The target is a Bola-like protein from Kickxellaceae.

Target sequence: MVTADEIESLIQTNIGDIHKIQIEDVSGGCGSMFNVMIVSDKFKGLMRLKQHKLVHQALGDKMKELHALTLKLYTEEQYQKTVSESAEAADKSQ

Starting minibinder sequence: QPPGEEYTDVRFRINGYWYILIRNENKDRYKLYVAAEDFKDDDEFKRIKMSKKDLEKIYKALTQ

Here is the predicted structure of the unmutated complex.
Amino acid sequence: MVTADEIESLIQTNIGDIHKIQIEDVSGGCGSMFNVMIVSDKFKGLMRLKQHKLVHQALGDKMKELHALTLKLYTEEQYQKTVSESAEAADKSQ
Amino acid sequence: QPPGEEYTDVRFRINGYWYILIRNENKDRYKLYVAAEDFKDDDEFKRIKMSKKDLEKIYKALTQ
């Protein structure tokens, strides 16, 4: 059984440069399925598959306890664009 | 990787293999990759070509 705190600790330790991280257990508390969002410039310049490999390596053997892991991975620049686009959409709605 | 694009990536395990389903949210495109469960080295994921319709079904089954 894997907890959100364990996942966050491994990511902070083994990837580093974490600007933002959000983790949600979506398996009803069973610790087998998580939604994870990570903002880090460690992802900069990496192909999407390589970014996934960093997360897999960071979690190590804990990956074997997971059934599914949904990832949203951003650099700081990518994340800032997402925030700006959401703000612009909200302004237009008013 | 273009600025401003969002990706949602789902990893799942079936019968000793790891799969990564990558969705580009802005372009509504899917790519699927597979590697052996015990992979240790870089770039052991291989692309699986499937129809967008089938990849979308897999995505919905895993995220809903």
């Amino acid at each position: 059984m894997v907890t959100a705190d364990e996942i966050e600790s491994l990511i902070q330790t083994n990837i580093g440069d974490i600007h933002k991280i959000q983790i949600e257990d979506v398996s009803g508390g069973c610790g087998s399925m998580f939604n994870v969002m990570i903002v880090s410039d460690k992802f900069k310049g990496l192909m999407r598959l390589k970014q996934h490999k960093l997360v897999h390596q960071a979690l190590g053997d804990k990956m074997k306890e997971l059934h599914a892991l949904t990832l949203k991975l951003y650099t700081e620049e990518q994340y800032q664009k997402t925030v700006s686009e959401s703000a612009e959409a909200a302004d237009k709605s008013q | 990787q273009p600025p401003g694009e969002e990706y949602t990536d789902v990893r799942f395990r079936i019968n000793g293999y790891w799969y990564i389903l990558i969705r580009n949210e802005n372009k509504d495109r899917y790519k699927l990759y597979v590697a052996a469960e015990d992979f240790k080295d870089d770039d052991e994921f291989k692309r699986i070509k499937m129809s967008k319709k089938d990849l979308e079904k897999i995505y919905k089954a895993l995220t809903q």

All structures and binding outcomes here are computed predictions, not measurements.

## Trial 1: Y7W/Y33T

The binder substitutions Y7W/Y33T rank lower than the starting design, which is retained. Originally, binder Y7 in the first strand rests against target R48, and binder Y33 in the third strand against target L49. The variant cannot be placed reliably on the target, so its contacts are unknown and neither substitution can be singled out.

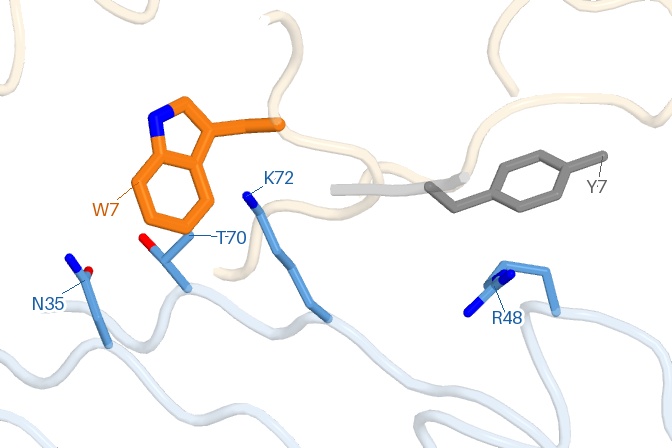
Y7W laid onto the starting pose, with the old side chain in gray, the new one in orange, and target N35, R48, T70 and K72 in blue. Each close-up shows one of several predicted models, with close polar atoms joined by dashes; the discussion ignores those that don't recur across predictions.

## Trial 2: R11A

With R11A, predicted affinity increases. In the first strand, binder R11 hydrogen bonds to target H56 and lies against H56 and M63. Alanine keeps only the backbone hydrogen bond to target L69. Elsewhere, binder W18 and I22 gain packing on target L66 and L49, respectively, while binder D9 loses target H52. Removing the long side chain may let neighboring residues settle more favorably. R11A is carried forward.

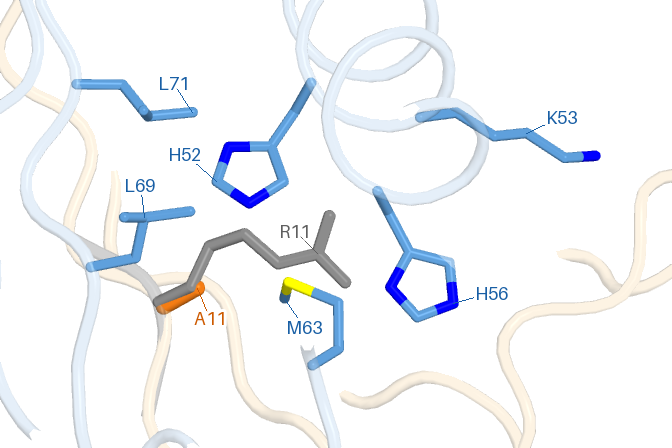
R11A with target H52, K53, H56, M63, L69 and L71.

## Trial 3: D42E

D42E leaves predicted binding essentially unchanged. This binder loop residue only grazes target K53 as either aspartate or glutamate, so the extra methylene appears to add little in this pose. Binder D9 regains its contacts with target H52, but the substitution is not kept.

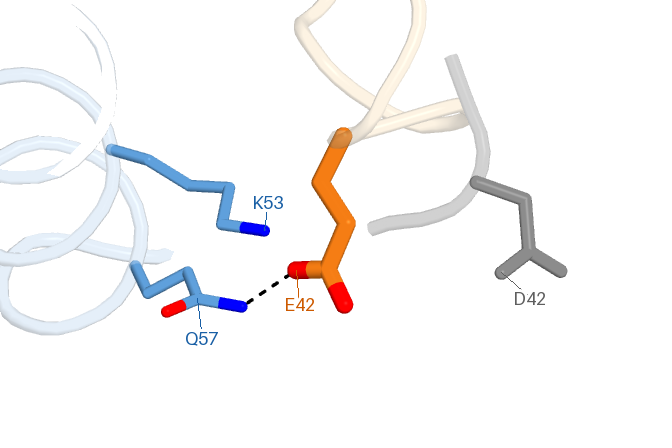
D42E near target K53 and Q57, with the earlier binder laid onto the new pose.

## Trial 4: F39W

F39W is favored by the calculation. Binder F39, in a loop, lies against target H56, whereas tryptophan covers both H56 and K53. The larger ring plausibly offers more surface to the lysine's aliphatic stem. Binder D41 also gains a salt bridge to target K53 and binder F12 meets target A68, although several hydrophobic contacts with target L49 are lost. F39W joins R11A in the best design so far.

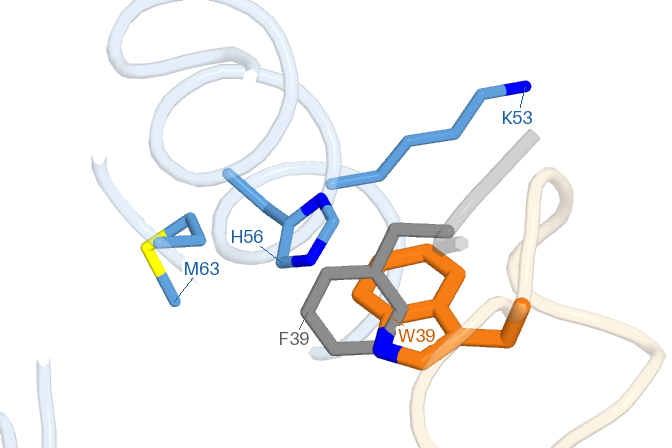
F39W with target K53, H56 and M63.

## Trial 5: E6V

E6V ranks about level with the best design so far. Binder E6, in the N-terminal loop, both packs against and hydrogen bonds to target Y74. Valine retains just the packing, suggesting that the hydrogen bond contributes little overall. Glutamate stays.

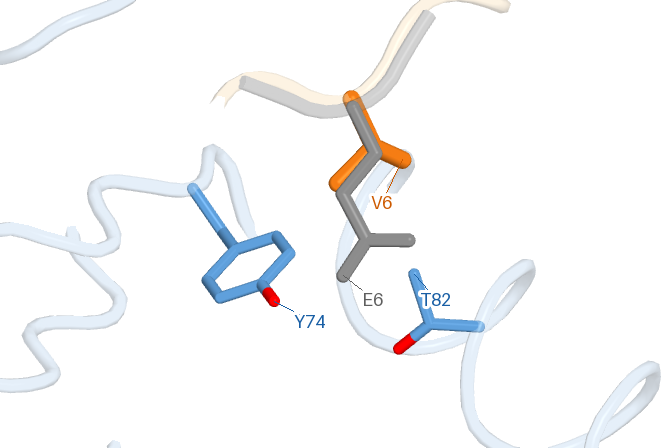
E6V with target Y74 and T82.

## Trial 6: D9S

Predicted affinity decreases with D9S. Binder D9, in the first strand, forms a salt bridge with target R48 and packs against R48 and H52. Serine keeps the backbone pairing with target L71 and hydrogen bonds to H52, but gives up the salt bridge and packing. A small neutral hydroxyl seems a poor replacement for a carboxylate beside arginine, and D9 is retained.

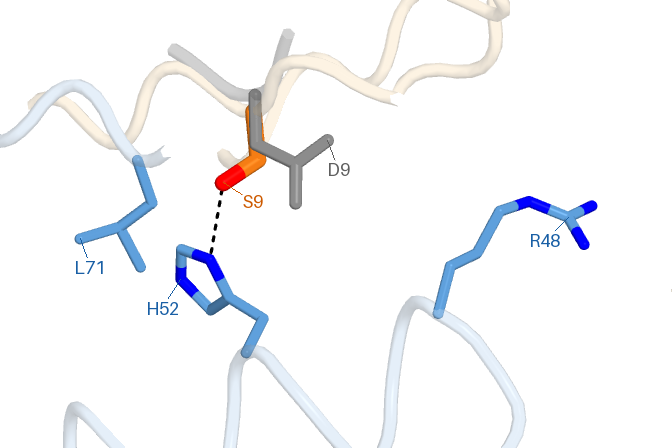
D9S with target R48, H52 and L71.

## Trial 7: E6I/D42E

Predicted binding is improved by E6I/D42E. Binder I6 loses the hydrogen bond to target Y74 but packs against both Y74 and T82. Binder E42 preserves the contacts with target L49 and K50 and extends its salt bridging from K50 to K53 as well. Both the added nonpolar surface and the longer acid could help. D42E alone made no difference before W39 was present, so the credit cannot be divided. Both are carried forward.

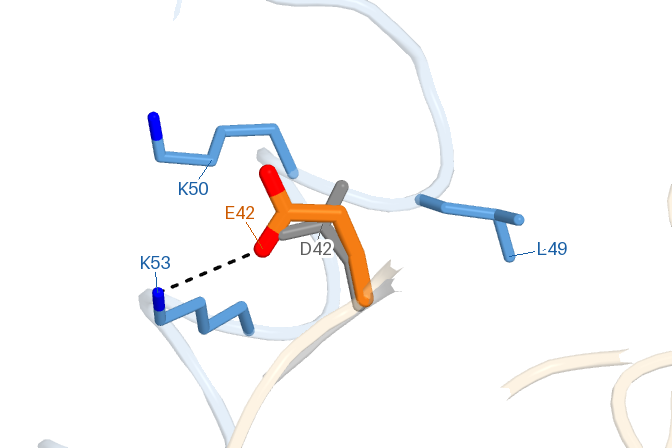
D42E with target L49, K50 and K53.

## Trial 8: E44Q

E44Q makes no appreciable difference to predicted affinity. Neither side chain at this binder loop position stays in contact with the target, consistent with the charge being dispensable. The substitution is not adopted.

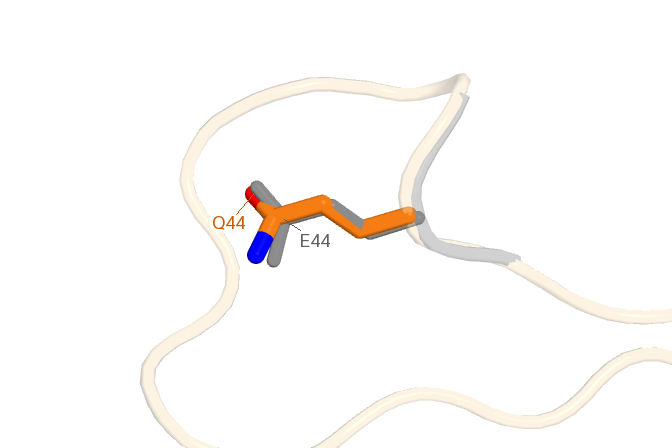
E44Q, with no target residue near enough to draw.

## Trial 9: K40T/E44Q/K57R

K40T/E44Q/K57R ranks far lower. Binder K40, in a loop, only skims target K53 and Q57, while T40 makes a backbone hydrogen bond to K53. Binder positions 44 and 57, the latter in the helix, have no lasting target contact before or after. Binder E42 loses its packing on target L49 and its salt bridge to K53, and binder I6 loses target T82. Since E44Q alone is tolerated, the other substitutions are likelier causes. None is kept.

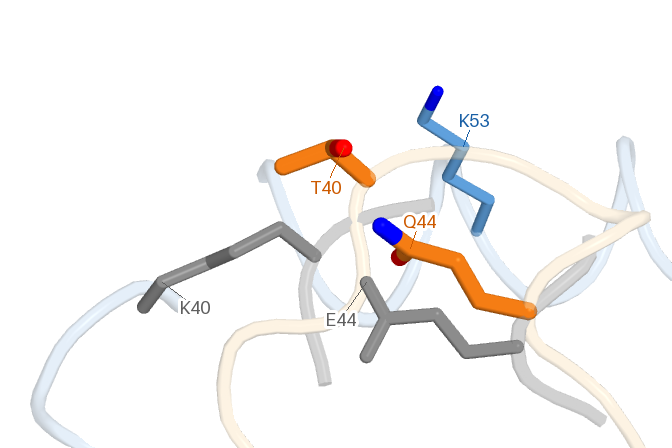
K40T and E44Q with target K53.

## Trial 10: K40T

With K40T alone, predicted binding is greatly reduced, so this substitution is enough to account for the previous result. Threonine remains at the fringe of target K53, much like lysine, and the contacts do not explain so large an effect. One possibility is that a β-branched residue strains the binder loop carrying W39 and E42. K40 stays.

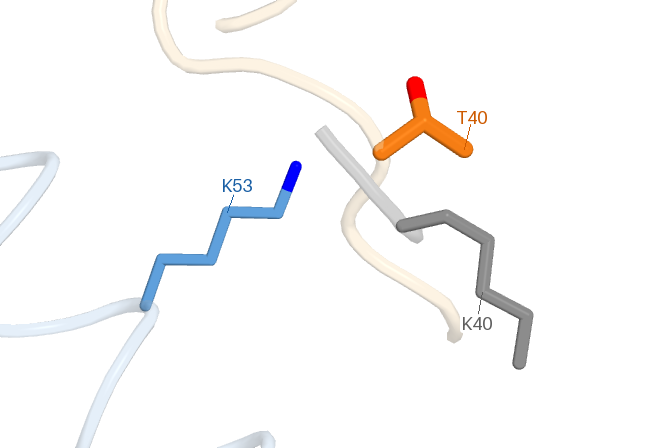
K40T with target K53.

## Trial 11: I22L/K57R

Predicted binding is about the same with I22L/K57R. In the second strand, binder L22 lies against target R48 as isoleucine does, and binder position 57 still makes no steady contact. Target L49 gains binder I20 as a partner and loses binder F45. These conservative substitutions are tolerated but not carried forward.

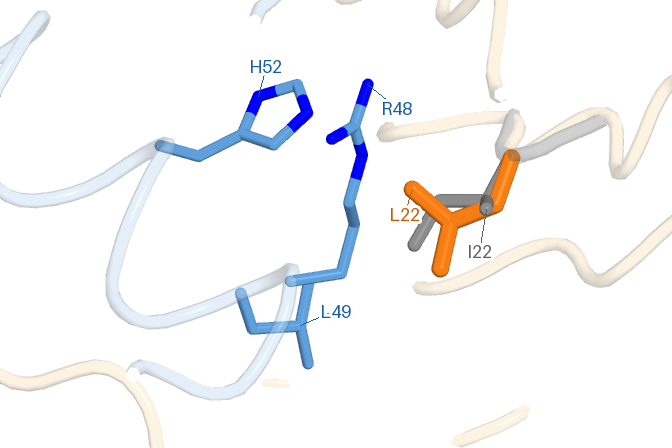
I22L with target R48, L49 and H52.

## Trial 12: Y7M/R13I

Y7M/R13I is strongly disfavored by the calculation. Binder M7 still packs against target R48. Binder R13, in the first strand, hydrogen bonds through its side chain to the backbone of target K64 and L66. Isoleucine cannot do this, although it keeps the backbone pairing with target H67 and packs against that residue. Some contacts at the binder's N-terminus also disappear. The lost arginine bonds are a plausible cause, but this trial does not isolate them. Both substitutions are dropped.

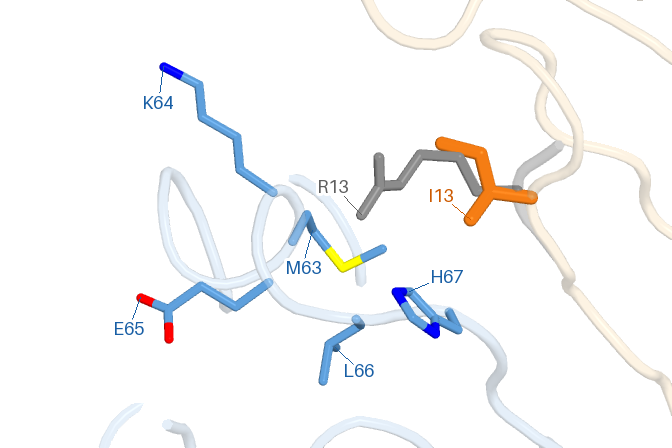
R13I with target M63, K64, E65, L66 and H67.

## Trial 13: I22L

On its own, I22L leaves predicted affinity effectively unchanged. Contact with target R48 persists, and binder I20 again takes over from binder F45 against target L49. The two isomers appear interchangeable here, and the best design so far keeps isoleucine.

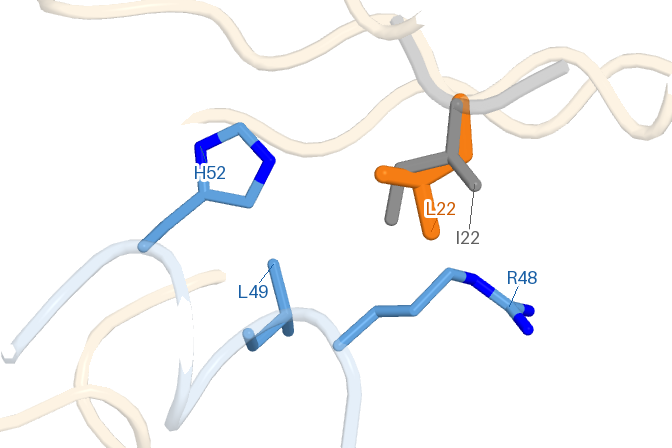
I22L beside target R48, L49 and H52.

## Trial 14: R13F

Predicted affinity is much lower with R13F. Phenylalanine only brushes target H67, losing both the backbone pairing there and arginine's hydrogen bonds to the backbone of target K64 and L66. The salt bridge from binder D41 to target K53 also goes. This single substitution suggests that these target backbone groups need hydrogen bond donors, which a phenyl ring lacks. R13 is retained.

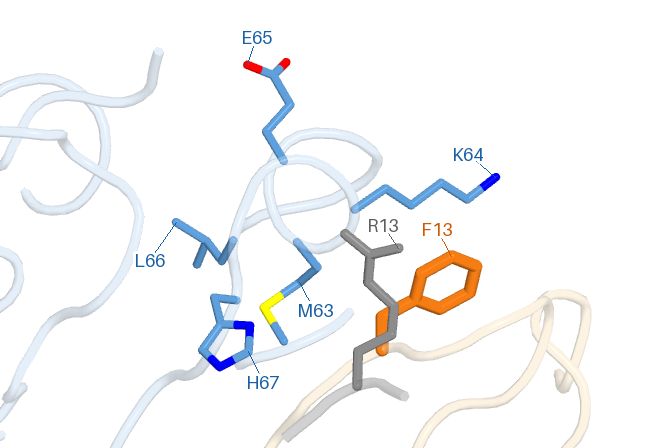
R13F with target M63, K64, E65, L66 and H67.

## Trial 15: Y7M/D9L/R13T

Y7M/D9L/R13T ranks lower. Binder M7 and L9 both pack against target R48, but leucine forfeits the salt bridge to R48 and the contacts with H52. Binder T13 lies against target H67 without reaching the backbone of K64 or L66. Backbone pairing survives at positions 9 and 13, so the lost polar side-chain contacts may be responsible. It is unclear why the drop is smaller than for Y7M/R13I. Nothing is carried forward.

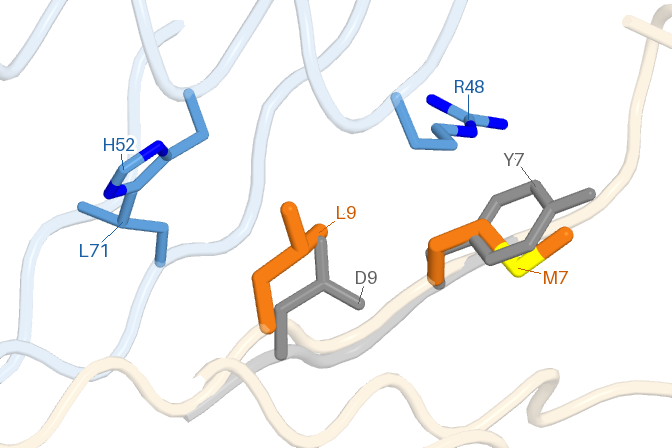
D9L and Y7M with target R48, H52 and L71.

## Trial 16: A11S/R13M/Y33Q

With A11S/R13M/Y33Q, predicted affinity decreases sharply. Binder S11 keeps its pairing with target L69 and hydrogen bonds to H52, while binder D9 loses its own bond to that histidine. Binder M13 makes only glancing contact with target K64 and H67, and binder Q33 largely gives up the tyrosine's packing on target L49. The result fits the other R13 replacements, though any of these substitutions may contribute. All are discarded.

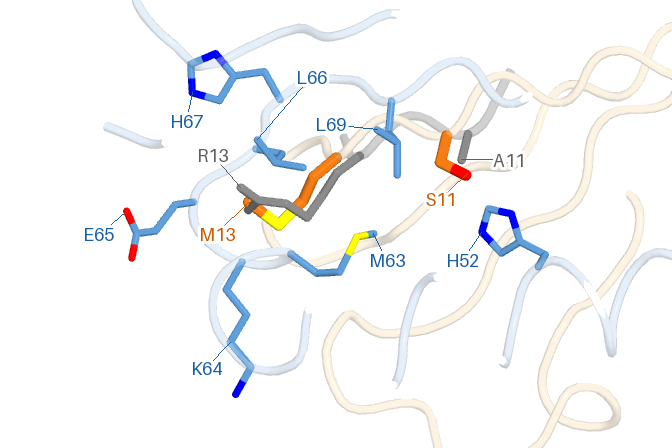
A11S and R13M with target H52, M63 through H67, and L69.

## Trial 17: G4N/E5D/I22L

G4N/E5D/I22L ranks higher. In the N-terminal loop, binder N4 lightly contacts target E77, Q78 and K81, where glycine only approaches K81. Binder position 5 stays at the edge of target Q78, and binder L22 maintains the packing on target R48. Because I22L alone makes no difference, the gain probably involves the loop substitutions, although their faint contacts do not explain it. All three enter the best design so far.

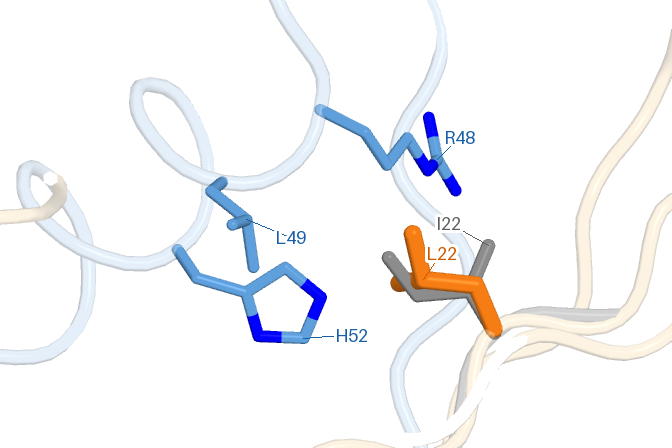
I22L with target R48, L49 and H52.

## Trial 18: K40T/I58M

The calculation strongly disfavors K40T/I58M. Binder T40 replaces lysine's marginal contacts with target K53 and Q57 with a backbone hydrogen bond to K53. Position 58, in the binder's helix, has no persistent target contact in either form. Given its effect alone, K40T is the likely cause, again for reasons the contacts do not reveal. Neither substitution is kept.

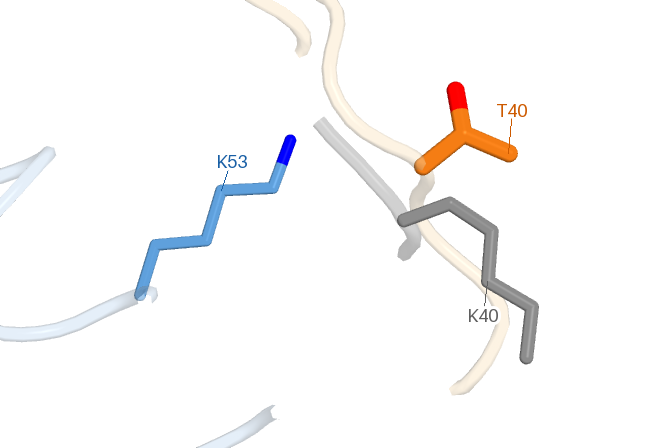
K40T beside target K53.

## Final design

The best design overall comes from trial 17 and carries G4N/E5D/E6I/R11A/I22L/F39W/D42E. It ranks far higher than the starting design, and its interface is predicted with confidence.

Final sequence: QPPNDIYTDVAFRINGYWYILLRNENKDRYKLYVAAEDWKDEDEFKRIKMSKKDLEKIYKALTQ

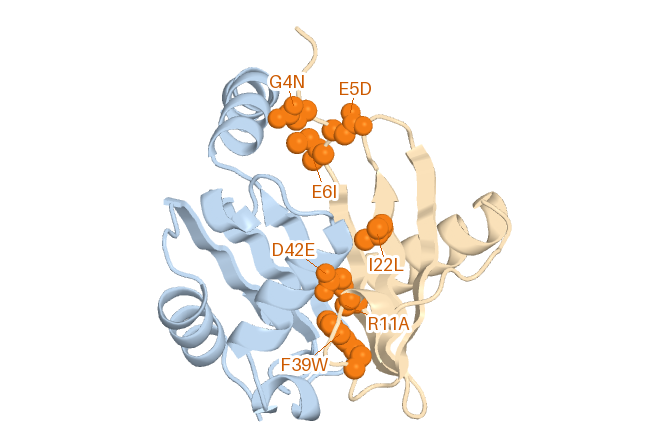
The final complex, with the target in pale blue, the binder in pale orange, and side chains that differ from the start as orange spheres.

## What this target wants from a binder

The predictions favor a binder strand that pairs with the target's backbone, joining binder positions 9, 11 and 13 to target L71, L69 and H67. Position 9 suits aspartate, which engages target R48 and H52. At position 11, a small alanine is preferred to arginine despite making fewer contacts. Position 13 suits arginine, which donates hydrogen bonds to the backbone of target K64 and L66.

Around this strand, the favored design supplies nonpolar and aromatic side chains: binder I6 against target Y74, Q78 and T82, binder Y7 and L22 against target R48, binder I20 and Y33 against target L49, binder F12 against target A68, and binder W18 against target M63 and L66. Facing the target's lysine-rich helix, the predictions favor a large aromatic at binder position 39, covering target K53 and H56, with the acidic binder residues D41 and E42 meeting target K53 and, for E42, K50 too.

The changes to avoid are those that remove the acid at binder position 9, replace R13 or put threonine in place of K40, whose importance is not apparent from its contacts. Variants replacing binder Y7 or Y33 also rank lower, although those positions are only tested alongside other substitutions.